# Reading a minibinder's interface with a DUF6302 protein

The target is a DUF6302 family protein from Streptomyces, possibly a single domain of it. Its site spans strands, helices and loops, mixing aromatic, aliphatic and charged side chains. A 71-residue minibinder meets it mainly through a long loop and its third helix.

Target sequence: MTTVRPINPYLLPARMAYDYEYFAERLADPSLLESALAVCVHRAPLLAVPVGGKRLGGYMSLDLLILAEKTRSLLAGRDGFPNVRVRPSPYRDTCHVVEWGGQPPVCDYADAARGQFYGYSEAAILRFFSGQGPPTPSSTAGQLSPTMP

Starting binder: MSERERRLLKRRIERLRRLLEAYRDNPFDDNPVAGAAYDSDVIDDASDLELRFIARMLRHQLKEARHRFRR

Predicted structure:
Amino acid sequence: MTTVRPINPYLLPARMAYDYEYFAERLADPSLLESALAVCVHRAPLLAVPVGGKRLGGYMSLDLLILAEKTRSLLAGRDGFPNVRVRPSPYRDTCHVVEWGGQPPVCDYADAARGQFYGYSEAAILRFFSGQGPPTPSSTAGQLSPTMP
Amino acid sequence: MSERERRLLKRRIERLRRLLEAYRDNPFDDNPVAGAAYDSDVIDDASDLELRFIARMLRHQLKEARHRFRR
Repeated sequence: MTTVRPINPYLLPARMAYDYEYFAERLADPSLLESALAVCVHRAPLLAVPVGGKRLGGYMSLDLLILAEKTRSLLAGRDGFPNVRVRPSPYRDTCHVVEWGGQPPVCDYADAARGQFYGYSEAAILRFFSGQGPPTPSSTAGQLSPTMP
Repeated sequence: MSERERRLLKRRIERLRRLLEAYRDNPFDDNPVAGAAYDSDVIDDASDLELRFIARMLRHQLKEARHRFRR
């Protein structure tokens, strides 16, 4: 990789974000999108959704530390983005993570708790658990809830 | 870079995008990479340097996604 610096990230309206519809379909409270921002990195406007209600935090993974630090500077001090910070990904040699809000759950088998932490709807979380359909009866015969769709 | 090299880089970006699609629908993490979809116009208009940065970012994000969602 060359030592040429990338173009600084910059803000765009949330509706320009590539993942706007992804969040609109999955957030328990889509009204959070009214105060969301798109952070444009390498020509990709990526959504930064503020904390609020059930959503306790968020993050964005970027490949270069300089981009992560500049993104932190863009978000820091804004309503809905408390405690904006940069840390390396827990996965060696991958990304730098810009985080805001609280600490996400990190224990094994905490996938549903992480979905709740990011404020995703119960339907979105449940759909992912069930593989986008109800579990087969034999796979759940061990007393699993029949209330799952 | 040459036109051939640019074409190969665009194909690598598309391959990386397709591989990242496997992680897009993950409601257990706040992963904006899973939703990233470059329009062909954006890729066609990007400079050679921008294409290199795009490919680099997607590669690193794919590596993270593979580790983060292995459980």

All structures and binding effects here come from computation, not experiment. Each round makes replacements in the best design so far and is judged against it.

## Round 1

If we make M57F/H60K, do we lose affinity?

Prediction: No, we gain it, and both replacements are carried forward.

On helix 3, position 57 trades target V41 for L62 while keeping H42 and D63. K60 still lies against target D63 and T94 but loses histidine's hydrogen bond to T94. Broader aromatic packing or a positive charge near aspartate could explain the gain.

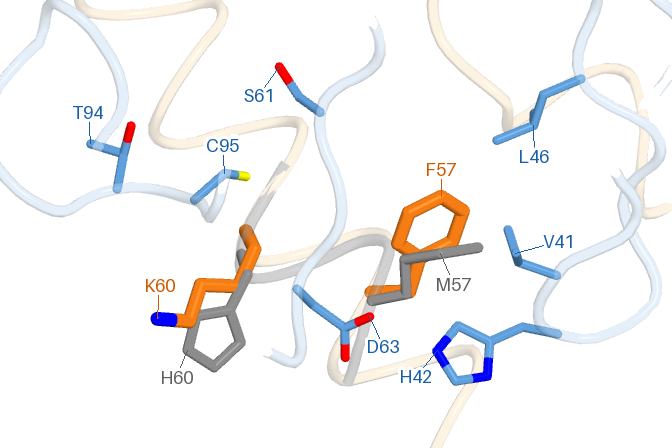
M57F/H60K near target H42, D63 and T94, with old side chains gray, new ones orange and target residues blue. Only one of the repeated predictions is pictured each time, with dashes for its possible hydrogen bonds; a bond that most other predictions lack is treated as absent in the text.

## Round 2

Is P27G/I54L better, worse or a tie?

Prediction: Far worse.

The loop's P27 rests on target F128, which glycine only grazes. Position 54, on helix 3, skims target H42 either way. Flexible glycine may loosen the loop, where binder N26 and N31 also lose hydrogen bonds.

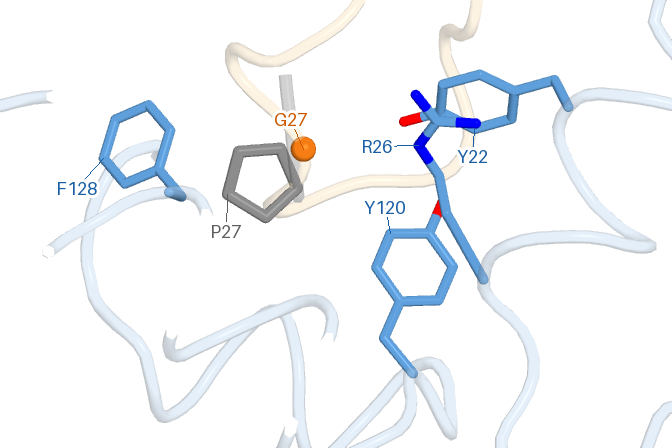
P27G beside target Y22, Y120 and F128.

## Round 3

Is A34V/F57Q a stronger binder than the best design so far, or a weaker one?

Prediction: A weaker one.

In the loop, V34 keeps alanine's contacts with target Y18 and adds L46. Q57 loses target L62, suggesting that polar glutamine suits this patch less well than phenylalanine.

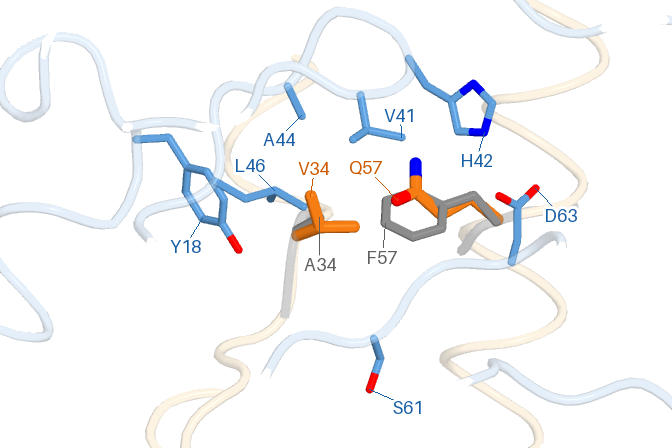
A34V/F57Q near target Y18, H42, L46 and D63.

## Round 4

Gain, loss or no change from R24K/P32E?

Prediction: Loss.

The loop's P32 packs against target D19, Y22 and F23, with a backbone hydrogen bond to Y18. Glutamate only brushes target Y22, and its charge may be unwelcome near D19. Loop position 24 loses just a marginal contact with target Y22.

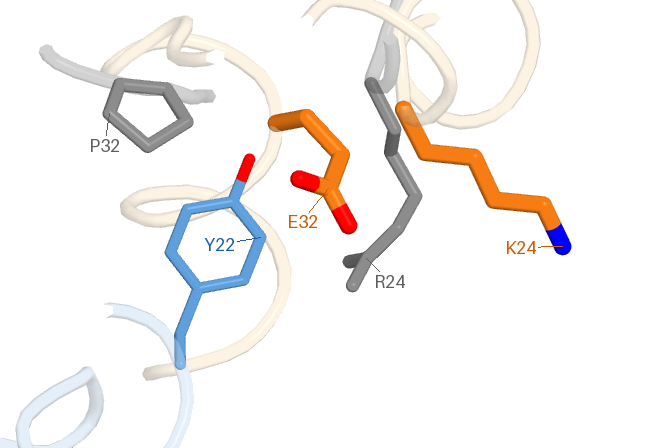
R24K/P32E near target Y22, with the old binder laid onto the new pose.

## Round 5

What is A34V/R68T likely to do to binding?

Prediction: Likely enhance it, so both are kept.

V34 packs on target Y18 without alanine's backbone hydrogen bond. On helix 3, T68 gives up arginine's faint contacts with target Y59 and Y91. The contacts do not explain the gain, but valine's presence here points to F57Q as round 3's problem.

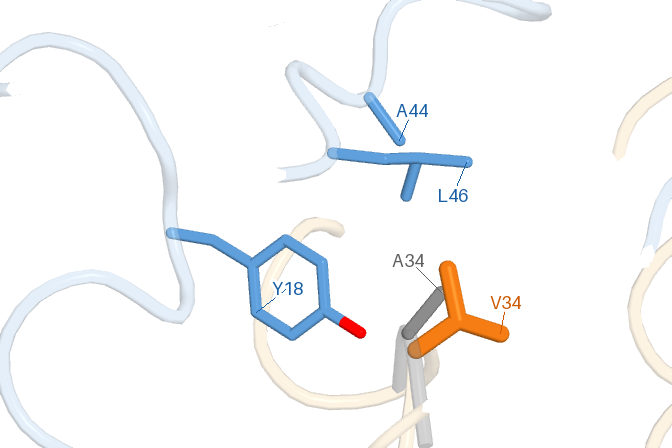
A34V beside target Y18, A44 and L46.

## Round 6

Does R24K/L49E cost us affinity?

Prediction: No, affinity is about the same, and neither is adopted.

K24 again lets go of target Y22, while helix 3's E49 packs on target V4 as leucine does. Since R24K is tolerated here, P32E is the likelier cause of round 4's loss.

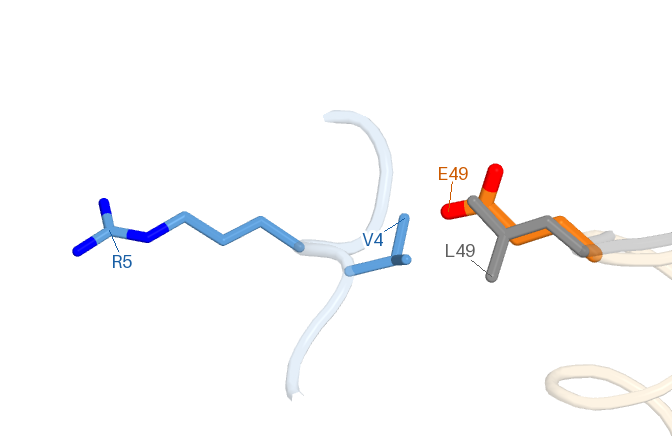
L49E beside target V4 and R5.

## Round 7

Better, worse or tie for Y38N/F57W?

Prediction: Much worse.

The loop's Y38 covers target H42, R43 and A44 and hydrogen-bonds to the H42 backbone; asparagine holds none of this. W57 adds target L46 and a hydrogen bond to S61, but the pose shifts. Lost tyrosine packing, tryptophan's bulk or both may be responsible.

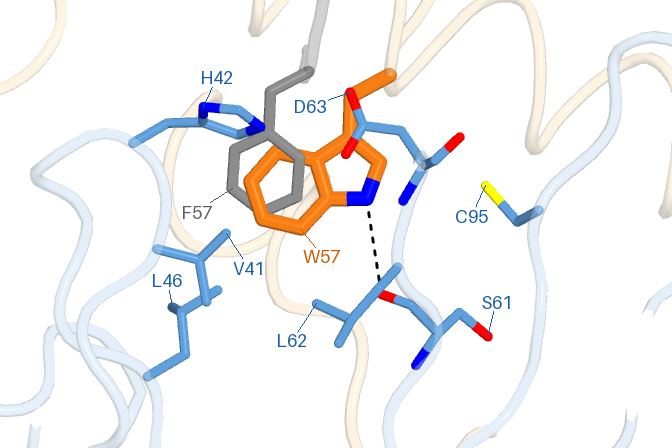
F57W among target V41, H42, L46, S61, L62 and D63.

## Round 8

Does F28L/F53L make a stronger binder or a weaker one?

Prediction: Neither; it binds equivalently and is set aside.

In the loop, L28 keeps target D111 and F128, exchanging R114 for G115 and I125. On helix 3, L53 keeps target P6 and H42 but loses R5. Nonpolar packing without a ring apparently suffices at both positions.

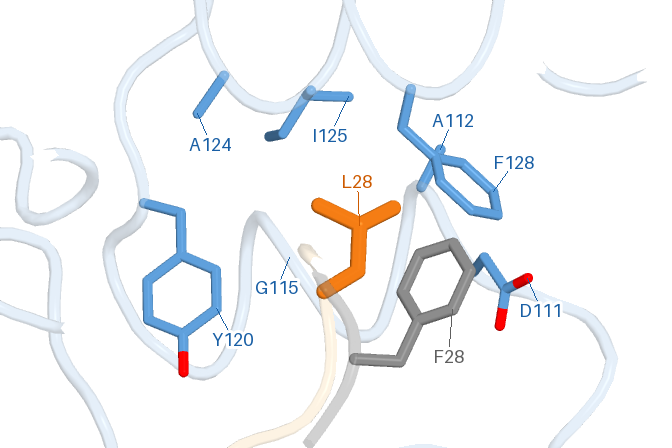
F28L near target D111, G115, I125 and F128.

## Round 9

Does L49F/E64R bring gain, loss or no change?

Prediction: A large loss.

Beforehand, L49 touches target V4, and E64, also on helix 3, hydrogen-bonds to target S61 and packs on T94. The variant cannot be placed reliably, so added bulk and reversed charge remain only possible explanations.

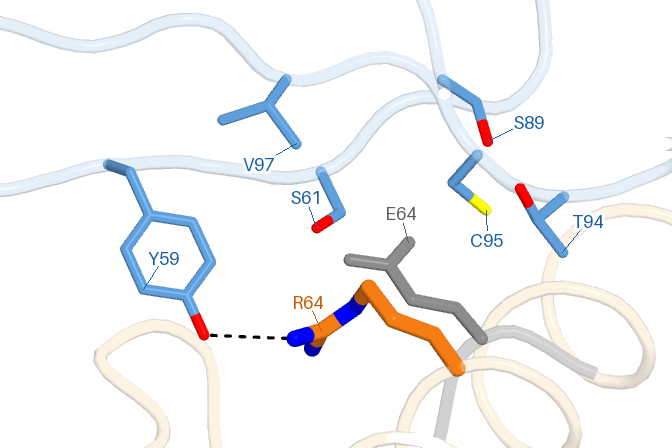
E64R near target S61, T94 and C95.

## Round 10

How is F28H/E50K likely to affect binding?

Prediction: Likely diminish it sharply.

Helix 3's E50 forms a salt bridge with target R43; lysine makes no lasting contact and plausibly repels that arginine. The binder sits differently, with H28 leaving target D111, R114 and F128 for Y91. Either replacement could drive the move.

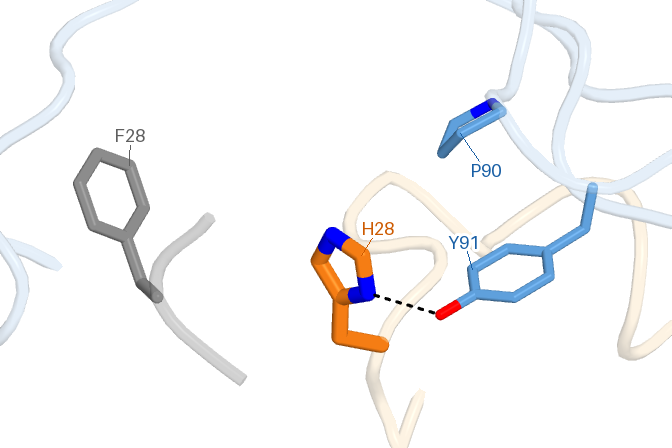
F28H near target P90 and Y91, with the old binder laid onto the new pose.

## Round 11

If we make E50R/K63Y, do we lose affinity?

Prediction: Yes, affinity falls steeply.

Both remove salt-bridging residues from helix 3: E50 pairs with target R43, and K63 with target D93. No dependable pose emerges, though a second setback with a positive residue at 50 suggests that its acid matters.

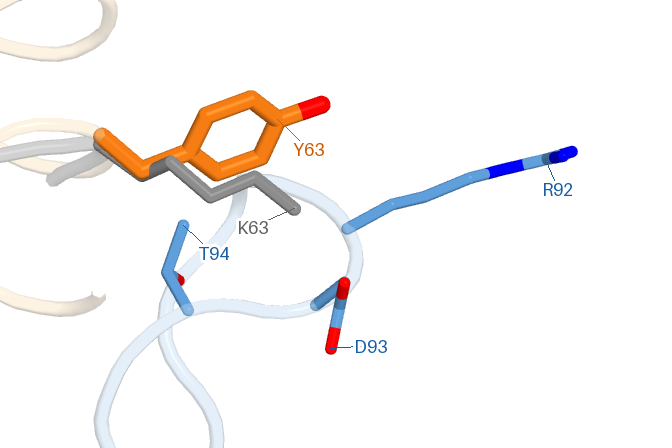
K63Y near target R92, D93 and T94, with the variant laid onto the earlier design's pose.

## Round 12

Which tag fits V33G/K63A/T68R: better, worse or tie?

Prediction: Better, and all three are carried forward.

Loop position 33 skims target Y18 before and after. A63 gives up the salt bridge to target D93, and the restored R68 sits near the like-charged target R114. Neither explains a gain. Glycine may let the loop resettle, as binder N31 gains hydrogen bonds to target Y18 and D19 while losing one to S61.

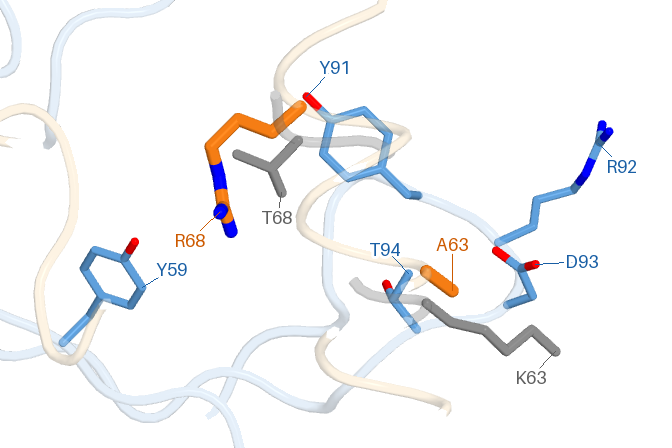
K63A/T68R near target Y59, Y91, D93 and T94.

## Round 13

Stronger or weaker with F69M/R71M?

Prediction: Neither; binding is equivalent, and the design stays unchanged.

At the end of helix 3, position 69 swaps packing on target P134 for a glancing contact with F128. Terminal residue 71 only grazes target D108, and as methionine Y109 too. This tail seems to contribute little.

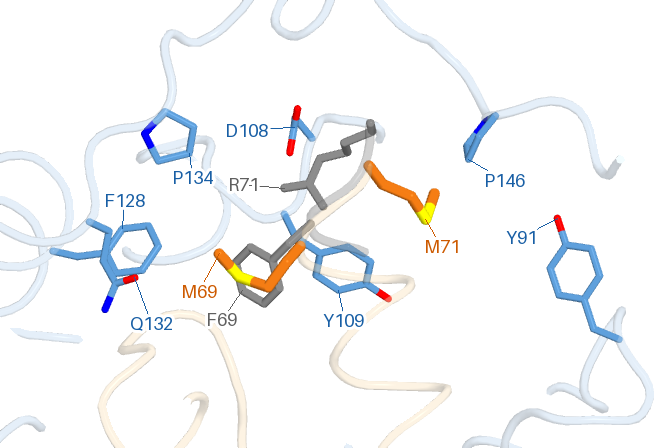
F69M/R71M near target D108, Y109, F128 and P134.

## Round 14

Gain, loss or no change from F28P/K60H/H67Y?

Prediction: No real change, so none is kept.

P28 leaves target F128 but packs on Y109, R114 and Y118, with a backbone hydrogen bond to Y59. H60 adds hydrogen bonds to the backbone of target D93 and T94. Farther along helix 3, Y67 keeps target Y91 and loses T94. These exchanges may balance out.

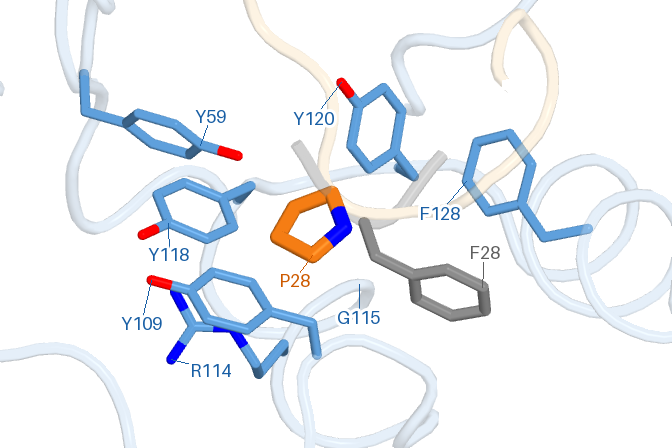
F28P near target Y59, Y109, R114 and Y118.

## Round 15

What should F53L/K60H do to binding?

Prediction: Likely nothing, and we retain the previous design.

L53 keeps target P6 and H42 while losing V4, R5 and L64. H60 again bonds to the backbone of target D93 and T94. Histidine's repeated tolerance hints that M57F matters more in round 1, though neither replacement is tested alone.

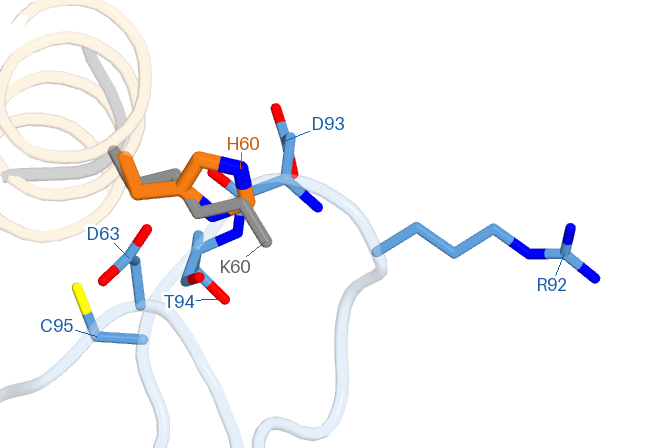
K60H beside target D63, D93 and T94.

## Round 16

Do we lose affinity with N26Y/D30F/V42F?

Prediction: Yes, affinity falls.

The loop's D30 forms a salt bridge with target R55 and a hydrogen bond to the Y59 backbone; phenylalanine supplies neither. Y26 trades target Y22 for F128 and Q132, while helix 2's position 42 stays against target R43. The pose shifts, plausibly because the acidic anchor is gone.

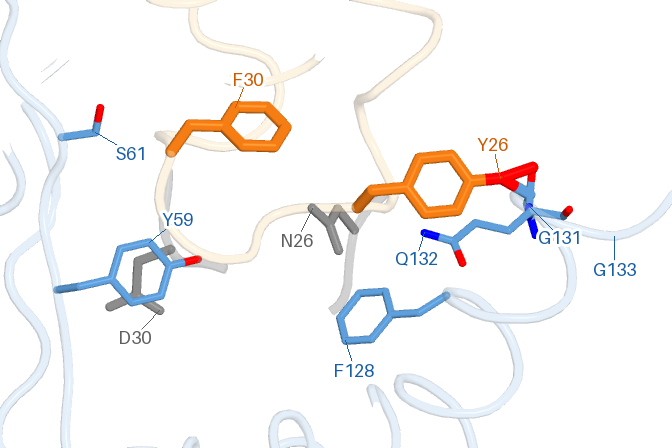
N26Y/D30F near target Y59, S61, F128 and Q132, with the old binder laid onto the new pose.

## Round 17

Is F28M/P32E/F57A better, worse or a tie?

Prediction: Worse.

M28 loses target G115 and F128, E32 loses the backbone hydrogen bond to target Y18, and A57 retains only target D63. Any could contribute, and the last two echo rounds 4 and 3.

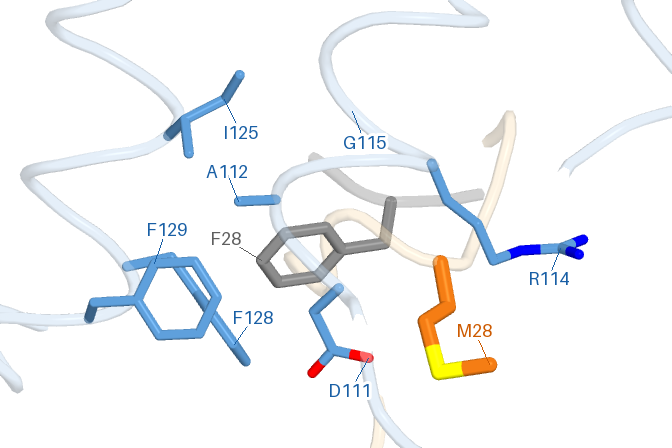
F28M near target D111, R114, G115 and F128.

## The final design

The best overall is round 12's design, carrying V33G/A34V/M57F/H60K/K63A. It has a confidently modelled interface and is predicted to bind far better than the start.

Final binder: MSERERRLLKRRIERLRRLLEAYRDNPFDDNPGVGAAYDSDVIDDASDLELRFIARFLRKQLAEARHRFRR

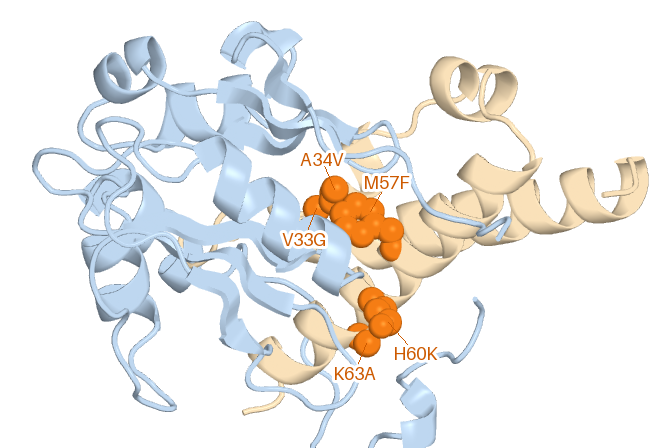
The final complex, with the target pale blue, the binder pale orange and side chains that differ from the start as orange spheres.

## What this target wants

Because replacements come in groups, these preferences are inferences. In the binder's loop, the predictions favor P27 against target F128, an acid at 30 for target R55, P32 beside target Y18 and Y22, and tyrosine at 38 across target H42 to A44. The favored design also has G33 and V34, with N31 hydrogen-bonding nearby.

On helix 3, they favor an acid at 50 facing target R43, phenylalanine at 57 against target H42 and L62, and keeping E64. There is latitude for leucine or proline at 28, leucine at 53, histidine at 60 and alanine at 63.

The changes to avoid are those recurring in variants predicted to be weaker: a positive charge at 50, glutamate at 32, and exchanging F57 for a smaller, polar or bulkier side chain.